# Nanobody Recognition of a Putative Nucleotidyltransferase: Side Chains at the Interface

## The starting design and its footprint

The target is a putative nucleotidyltransferase from Bacteroidota, and the sequence shown may be one domain of it. The binder is a nanobody. Every structure and every binding effect below is computed from models, not measured. Numbering runs sequentially along each chain.

Target sequence: MEIINIHTKTLERLCQKYSVKRMYVFGSVTTPLFTQESDLDFLIDFDDKLDFATYANNFFLLQEELSNLFHRKIDLITEKSLRNPYLIESINASKKMIYGSE

Starting binder sequence: EVQLVESGGGLVQAGESLRLSCAASGSISSAYGVGWYRQPPGKQREGVAAILSDGLKLYAESVKGRFAISKANAKNTVYLQMNSLRPEDTAVYYCKVYTPLAAYWGQGTQVTVSS

This is the structural model for those sequences.
């Protein structure tokens, strides 16, 4: 979690810039198993009012900016993409909110 | 650099179906997203469908329920299945791939739907 906490201000700016309503981290970054070689897993939900073009563009640009910020592989997952109940349970068990409410 | 080539366009009658293909010259497995856009006569280019890297599929409201986007990473190919075509679907259809390096566009394929 310290790698996340170092960048809190930048992450807040990115969420505002790309209309992210909520952002979580999950997986290894929330555990003692996290290493310098680990991927970063983010779960996001965009503002409900984004049209197609803005939603897609913001997803692409946010993924690029996170990759540049952390210099490692970023798995960016939208809440709307989650359908597998096992995966949902696993994410919910480890996730920590880093931006937004609810 | 990725080159994109669309195919499968043509002239069809309203109510018929077409399947567009977009072949990429390189791997698209690492793309942030892939999509289809269209430019109707005398109008600006608009989004039709996209697949994001997390698998989420997006559709324009005007095509929801009629069009389906898919991709085959092993073939570096993106597809657009267009069913129940209407004259207002007449446009040049463009493939787009967004990668860490750049966004790439195909040259376009004409779809014409007559009544």
């Amino acid at each position: 979690m310290e790698i996340i906490n170092i960048h809190t201000k930048t992450l807040e700016r990115l969420c505002q810039k790309y209309s992210v309503k909520r952002m979580y981290v999950f997986g290894s970054v929330t555990t003692p198993l996290f290493t310098q070689e680990s991927d970063l897993d983010f779960l996001i939900d965009f503002d409900d009012k984004l049209d197609f073009a803005t939603y897609a563009n913001n997803f692409f640009l946010l993924q690029e900016e996170l990759s540049n910020l952390f210099h490692r592989k970023i798995d960016l997952i939208t809440e709307k993409s989650l359908r597998n109940p096992y995966l949902i349970e696993s994410i919910n068990a480890s996730k920590k909110m880093i931006y937004g409410s609810e | 650099e990725v080159q994109l080539v669309e195919s499968g366009g043509g002239l069809v009658q309203a109510g018929e179906s077409l399947r567009l293909s977009c072949a990429a010259s390189g791997s698209i497995s690492s793309a942030y997203g892939v999509g289809w856009y269209r430019q109707p006569p005398g109008k600006q280019r608009e989004g039709v469908a996209a697949i994001l890297s997390d698998g989420l599929k997006l559709y324009a409201e005007s095509v929801k329920g009629r069009f389906a986007i898919s991709k085959a990473n092993a073939k570096n190919t993106v597809y657009l299945q267009m069913n129940s075509l209407r004259p207002e679907d007449t446009a040049v259809y463009y493939c787009k791939v967004y990668t860490p390096l750049a966004a790439y566009w195909g040259q376009g394929t004409q779809v014409t739907v007559s009544s």

The starting design sits across a helical surface and the neighbouring strand edge. Binder CDR2 covers most of it: A50, L52 and L58 lie against the target's helix residues F52, Y55, A56, F59 and F60, while L56 and D54 reach target residues T78, K80 and S81. D54 also hydrogen-bonds to T78, both side chain and backbone, and to S81, and S53 hydrogen-bonds to Q63. From CDR1, Y32 covers F60, Q63 and E64. Y98 in CDR3 rests on F60, and framework residue Y37 on F52. This design is the first baseline.

## Around the target's F60

Round 1 makes the CDR1 mutation G33F. The G33F variant, set against the baseline, is predicted to be a much weaker binder of the target. G33 only grazes the target's F60, and with F33 the model finds no reliable placement. A bulky aromatic ring probably has too little room here. The baseline is unchanged.

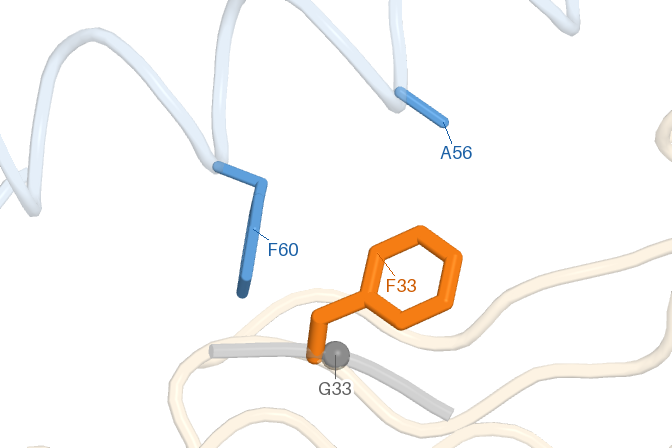
G33F beside target residues A56 and F60, with the old side chain in gray, the new one in orange and the target in blue. The close-ups each come from a single predicted structure, whose polar contacts are dashed; a bond that most other predictions lack is treated as absent in the text.

Round 2 combines L56I and L58N in CDR2 with Y98F in CDR3. When introduced together, they are predicted to impair binding severely. L56 had covered Y55, T78, K80 and S81 of the target, L58 had covered F52, Y55 and A56, and Y98 had covered F60; none of these contacts can be traced reliably afterwards. Polar N58 plausibly suits its apolar surroundings poorly, but the round cannot separate the three mutations. The baseline stands.

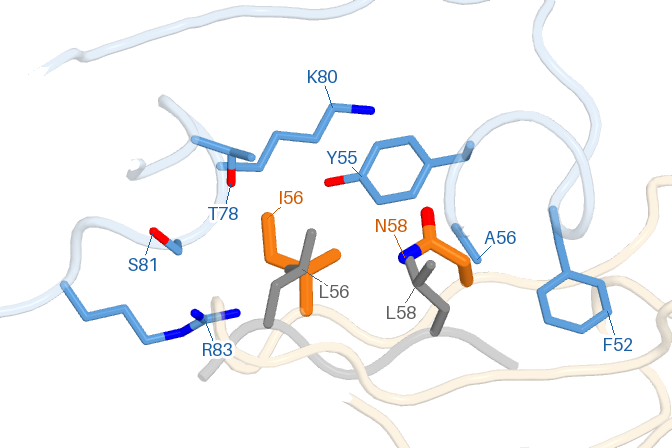
L56I and L58N near target residues F52, Y55, A56, T78, K80, S81 and R83.

Round 3 makes Y98K in CDR3. Should Y98K be made, recognition of the target is predicted to improve. K98 still rests on the target's F60, as Y98 did, while the pose shifts and the binder's L56 gives up its packing on T78. Lysine's positive charge may suit a site near the acidic E64. Y98K is carried forward, so the baseline now has K98.

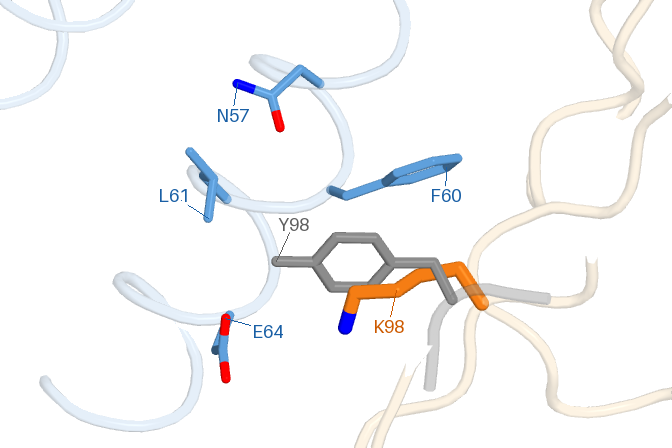
Y98K near target residues N57, F60, L61 and E64.

Round 4 makes Y59R at the end of CDR2. Y59R in the binder is expected to lower affinity for the target greatly. Y59 has only a marginal contact with the target's F52, and the R59 variant yields no dependable pose. Charge beside a phenylalanine may be unfavourable, though so slight a contact does not explain so large a loss. The baseline keeps Y59.

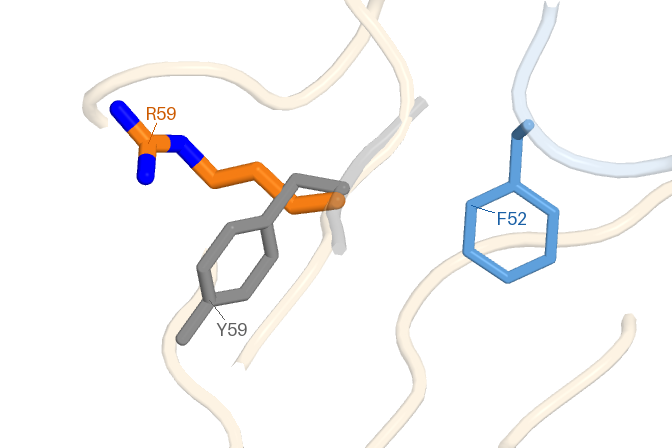
Y59R near target residue F52, with the variant laid onto the earlier design's pose.

## From the helices to the strand edge

Round 5 combines Y32H in CDR1 with S53Y and L56R in CDR2. The triple variant is predicted to show far weaker binding than the baseline. At stake are Y32's packing on the target's F60, Q63 and E64, S53's hydrogen bond to Q63, and L56's packing on Y55, K80 and S81. The model no longer places any of them securely. R56 would bring positive charge towards K80, a possible source of repulsion, but no single mutation can be blamed. All three are dropped.

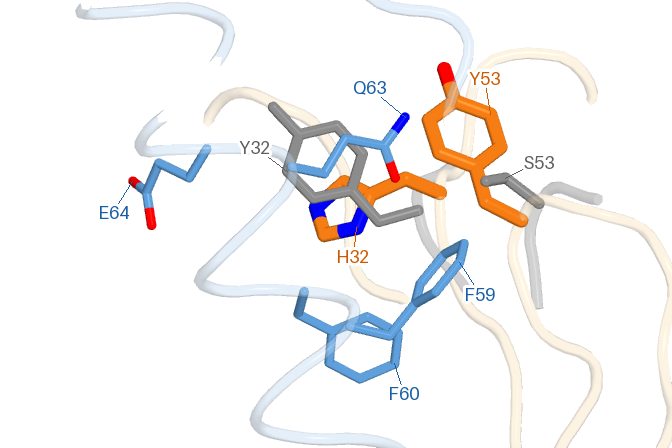
Y32H and S53Y near target residues F59, F60, Q63 and E64, with the variant laid onto the earlier design's pose.

Round 6 combines D54G and Y59T in CDR2 with K96P in CDR3. This variant, set against the baseline, is predicted to be a much weaker binder of the target. D54 packs on the target's F59, I77, T78 and S81 and hydrogen-bonds to T78 and S81; Y59 and K96 touch the target only lightly. Glycine has no side chain to make D54's bonds, a likely cost, though the other two mutations may contribute. The baseline is retained.

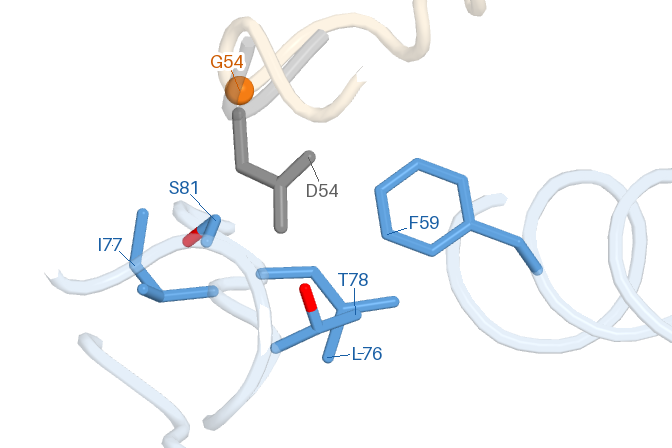
D54G near target residues F59, L76, I77, T78 and S81, with the variant laid onto the earlier design's pose.

Round 7 tests the same CDR2 position alone, with D54L. When introduced into this binder, D54L is predicted to impair binding to the target severely. Leucine is similar in size to aspartate, but its side chain cannot hydrogen-bond to the target's T78 or S81. That loss is the likeliest reason the model cannot settle on an interface. D54 stays in the baseline.

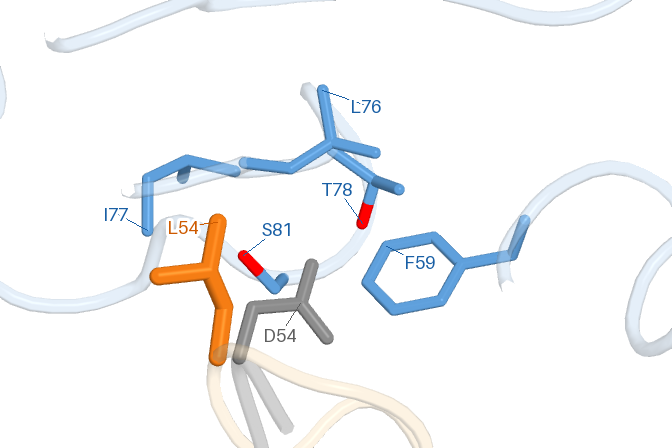
D54L near target residues F59, L76, I77, T78 and S81, with the variant laid onto the earlier design's pose.

Round 8 combines Y32E in CDR1 with L58I and Y59I in CDR2. Should these mutations be made, recognition of the target is predicted to deteriorate sharply. Y32 sits on the target's F60, Q63 and E64, and L58 on F52, Y55 and A56, but the variant has no trustworthy pose. E32 would place negative charge near the target's own E64, which may repel it; the share due to each mutation remains unknown. The baseline does not change.

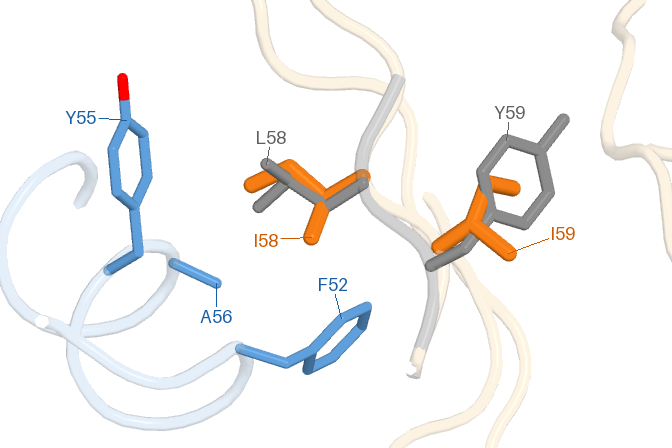
L58I and Y59I near target residues F52, Y55 and A56, with the variant laid onto the earlier design's pose.

## CDR3 beside E64 and CDR2 on the helices

Round 9 makes L101G in CDR3. L101G in the binder is expected to raise affinity for the target. L101 has no lasting contact with the target, whereas the backbone of G101 hydrogen-bonds to the target's E64 in a shifted pose. Removing the bulky side chain may let the loop come closer. L101G joins K98 in the baseline.

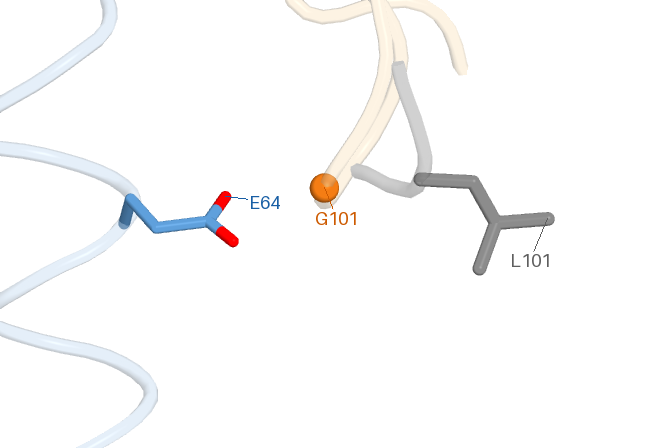
L101G near target residue E64.

Round 10 makes L52S in the middle of CDR2. The L52S variant is expected to show far weaker binding than the baseline. L52 packs on the target's Y55, F59 and F60, and S52 leaves the model without a clear interface. Serine is small and polar, so it probably covers this aromatic surface poorly. L52 remains.

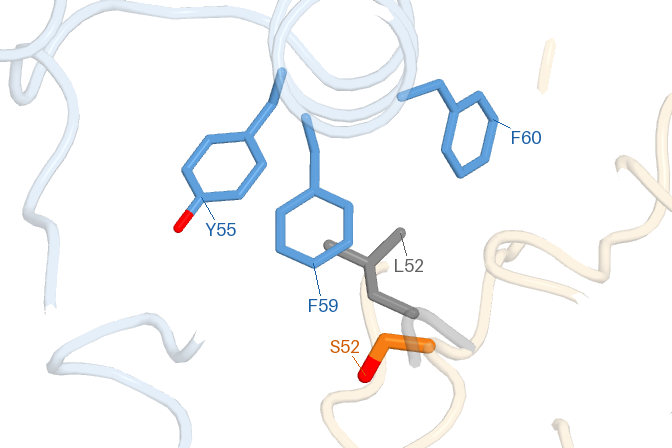
L52S near target residues Y55, F59 and F60, with the variant laid onto the earlier design's pose.

Round 11 makes L58W, further along CDR2. The L58W variant, set against the baseline, is predicted to be a much weaker binder of the target. L58 lies against the target's F52, Y55 and A56, and the computed placement becomes uncertain with W58. Tryptophan is apolar enough for these neighbours but may be too large for the space. L58 is kept.

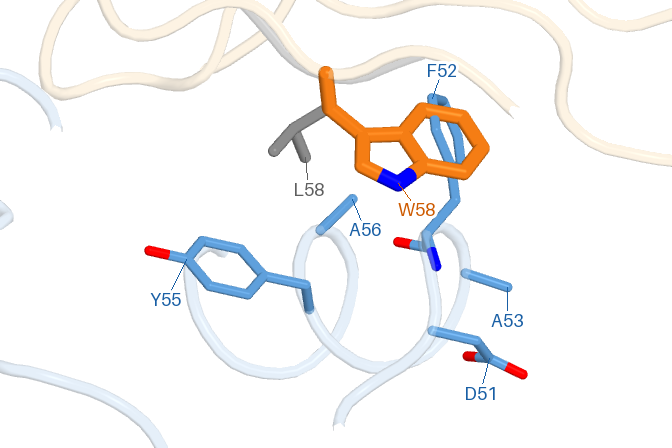
L58W near target residues D51, F52, A53, Y55 and A56, with the variant laid onto the earlier design's pose.

Round 12 makes S53Q in CDR2. When introduced into this binder, S53Q is predicted to impair binding to the target. Q53 retains the hydrogen bond to the target's Q63 that S53 makes, yet the pose shifts. The longer side chain may push the surfaces out of their better arrangement. The baseline keeps S53.

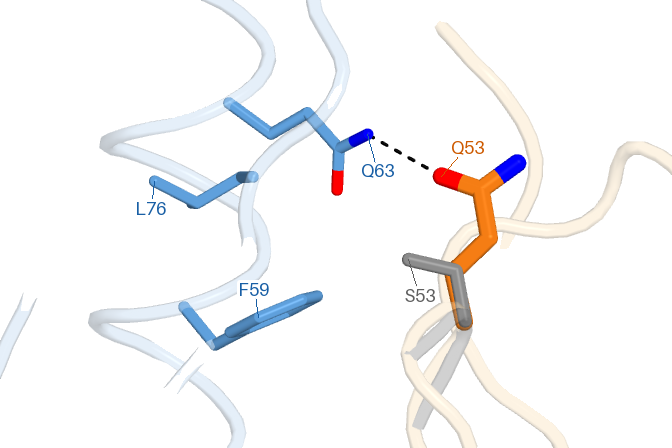
S53Q near target residues F59, Q63 and L76.

Round 13 returns to CDR3 with K98W. Should K98W be made, recognition of the target is predicted to deteriorate. W98 packs on the target's F60, just as K98 does, but framework Y37 loses its packing on F52. Tryptophan also lacks lysine's positive charge, which may matter near E64. K98 stays.

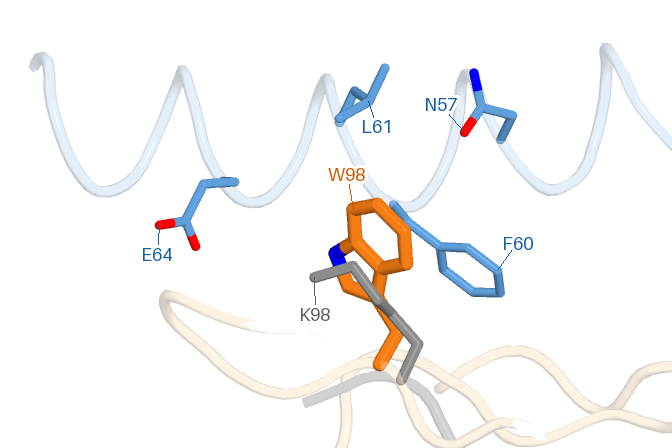
K98W near target residues N57, F60, L61 and E64.

## The aromatic helix face and the strand edge

Round 14 combines Y32N in CDR1, K57L in CDR2 and K98Y in CDR3. Together in the binder, they are expected to lower affinity for the target greatly. In the current baseline, Y32 packs on the target's F60, Q63 and E64 and hydrogen-bonds to E64; N32 packs on Q63 alone. Y98 still covers F60, and residue 57 has no steady contact either way. The smaller N32 is a plausible weakness, but the round does not isolate it. The baseline is untouched.

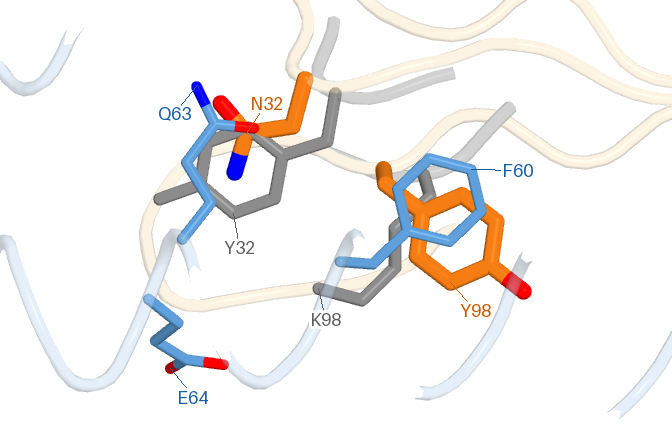
Y32N and K98Y near target residues F60, Q63 and E64.

Round 15 makes L58M in CDR2. The L58M variant is predicted to show far weaker binding than the baseline. M58 keeps the target's Y55 and A56 and adds F59 and F60, but loses F52. Methionine is also apolar, so polarity is not the issue; its different shape may suit the site less well, and the contacts alone do not account for the size of the drop. L58 is retained.

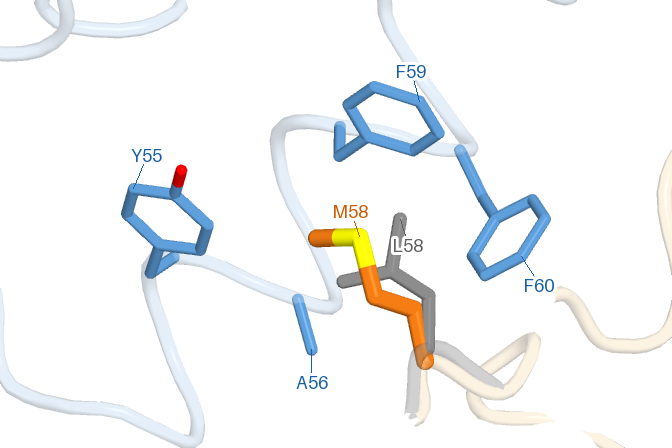
L58M near target residues Y55, A56, F59 and F60, with the old binder laid onto the new pose.

Round 16 makes A50S at the start of CDR2. The A50S variant, set against the baseline, is predicted to be a much weaker binder of the target. A50 packs on the target's F52, and no convincing pose emerges with S50. The added hydroxyl brings polarity to an apolar contact, although so small a change hardly explains so large an effect. A50 stays.

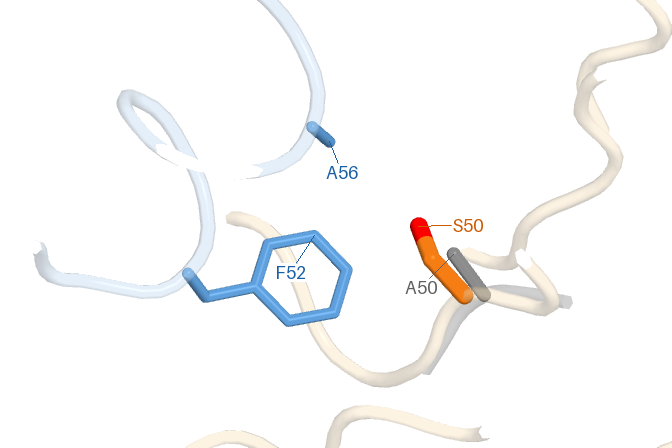
A50S near target residues F52 and A56, with the variant laid onto the earlier design's pose.

Round 17 combines G33E in CDR1, Y59F in CDR2 and G101Y in CDR3. When introduced together, they are predicted to impair binding severely. G33 and Y59 make only faint contacts, with the target's F60 and F52, while the backbone of G101 hydrogen-bonds to E64. The variant has no well-defined interface. Y101 restores bulk at a position where glycine serves well, a possible factor among three. None is adopted.

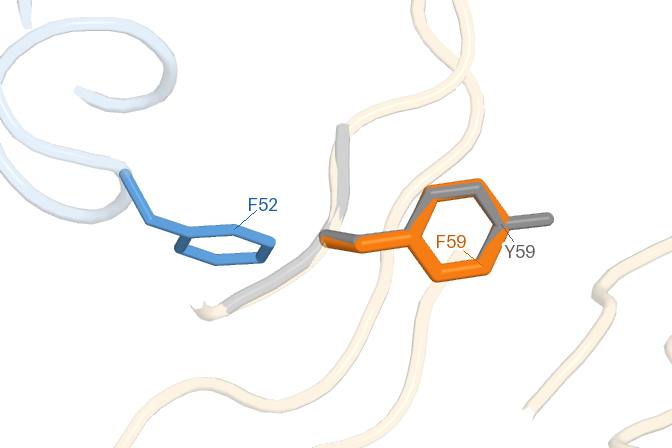
Y59F near target residue F52, with the variant laid onto the earlier design's pose.

Round 18 combines L52F and K57T in CDR2 with T99M in CDR3. Should these mutations be made, recognition of the target is predicted to improve. The binder's F52 keeps L52's packing on the target's Y55, F59 and F60 and adds A56. T57 makes no steady contact, and M99 just reaches E64. Elsewhere, D54 loses its packing on T78 and L58 its packing on A56. The larger aromatic F52 may cover the helix face better, but its effect is not isolated. All three mutations enter the baseline.

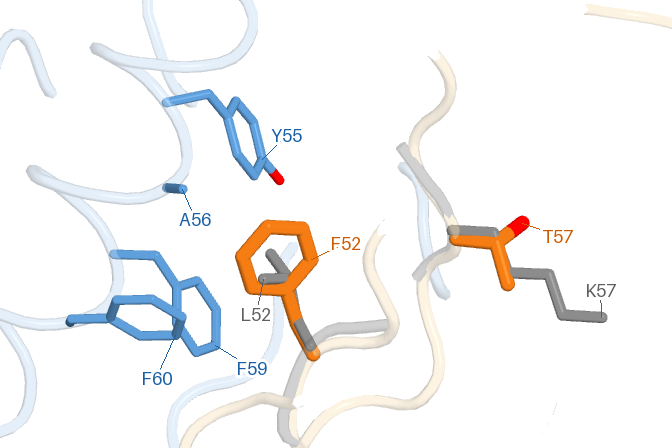
L52F and K57T near target residues Y55, A56, F59 and F60.

Round 19 makes D54Q in CDR2. D54Q in the binder is expected to lower affinity for the target greatly. D54 hydrogen-bonds to the target's T78 and S81 and packs on F59, I77 and S81. Q54 instead hydrogen-bonds to D75 and packs on D75 and I77, while A50 loses its packing on F52. Glutamine can hydrogen-bond, but it is longer and uncharged, and seems not to replace aspartate here. The baseline keeps D54.

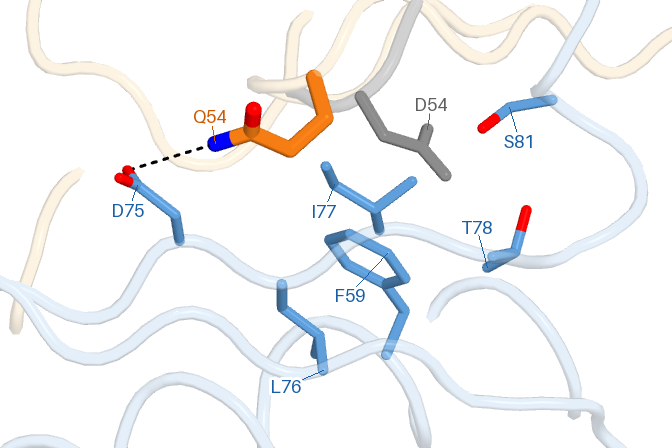
D54Q near target residues F59, D75, L76, I77, T78 and S81.

## The final design

The overall best is the baseline from round 18, carrying Y98K, L101G, L52F, K57T and T99M. It is predicted to bind far more strongly than the starting design, and its modelled interface is well defined. In it, K98 forms a salt bridge with the target's E64 as well as packing on F60.

Final binder sequence: EVQLVESGGGLVQAGESLRLSCAASGSISSAYGVGWYRQPPGKQREGVAAIFSDGLTLYAESVKGRFAISKANAKNTVYLQMNSLRPEDTAVYYCKVKMPGAAYWGQGTQVTVSS

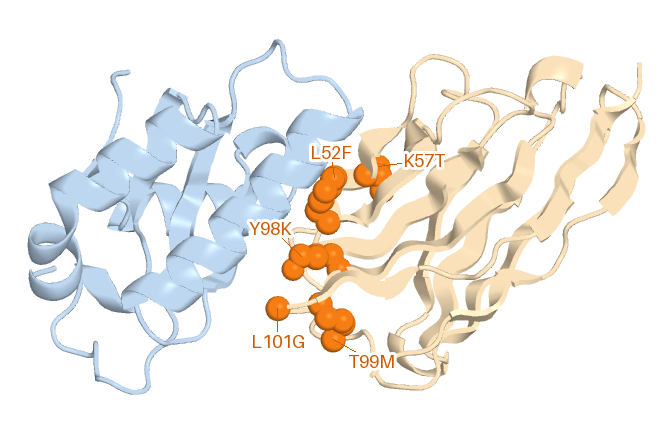
The whole final complex, with the target in pale blue, the binder in pale orange and the side chains that differ from the start as orange spheres.

## What this target wants from a binder

The predictions favor an apolar CDR2 surface against the target's helices. Position 52 needs a large apolar side chain: serine is predicted to fare far worse there, and phenylalanine appears in an improved design, though alongside two other mutations. Position 58 favors leucine specifically, since even apolar tryptophan and methionine are predicted to fare much worse. Position 50 favors alanine over serine.

At the strand edge, position 54 calls for aspartate, which bonds to T78 and S81; neither leucine nor glutamine substitutes for it in the models. Beside it, serine at 53 is preferred to the longer glutamine, even though both can bond to Q63.

Near E64, lysine at 98 is favored over tyrosine and tryptophan, and glycine at 101 over leucine. Tyrosine at 32 looks valuable, but its replacements were tried only in combination, as were those of L56. Phenylalanine at 33 and arginine at 59 are best avoided. More broadly, the predictions caution against judging a mutation by its contacts alone: several variants keep or gain contacts and are still expected to bind less well.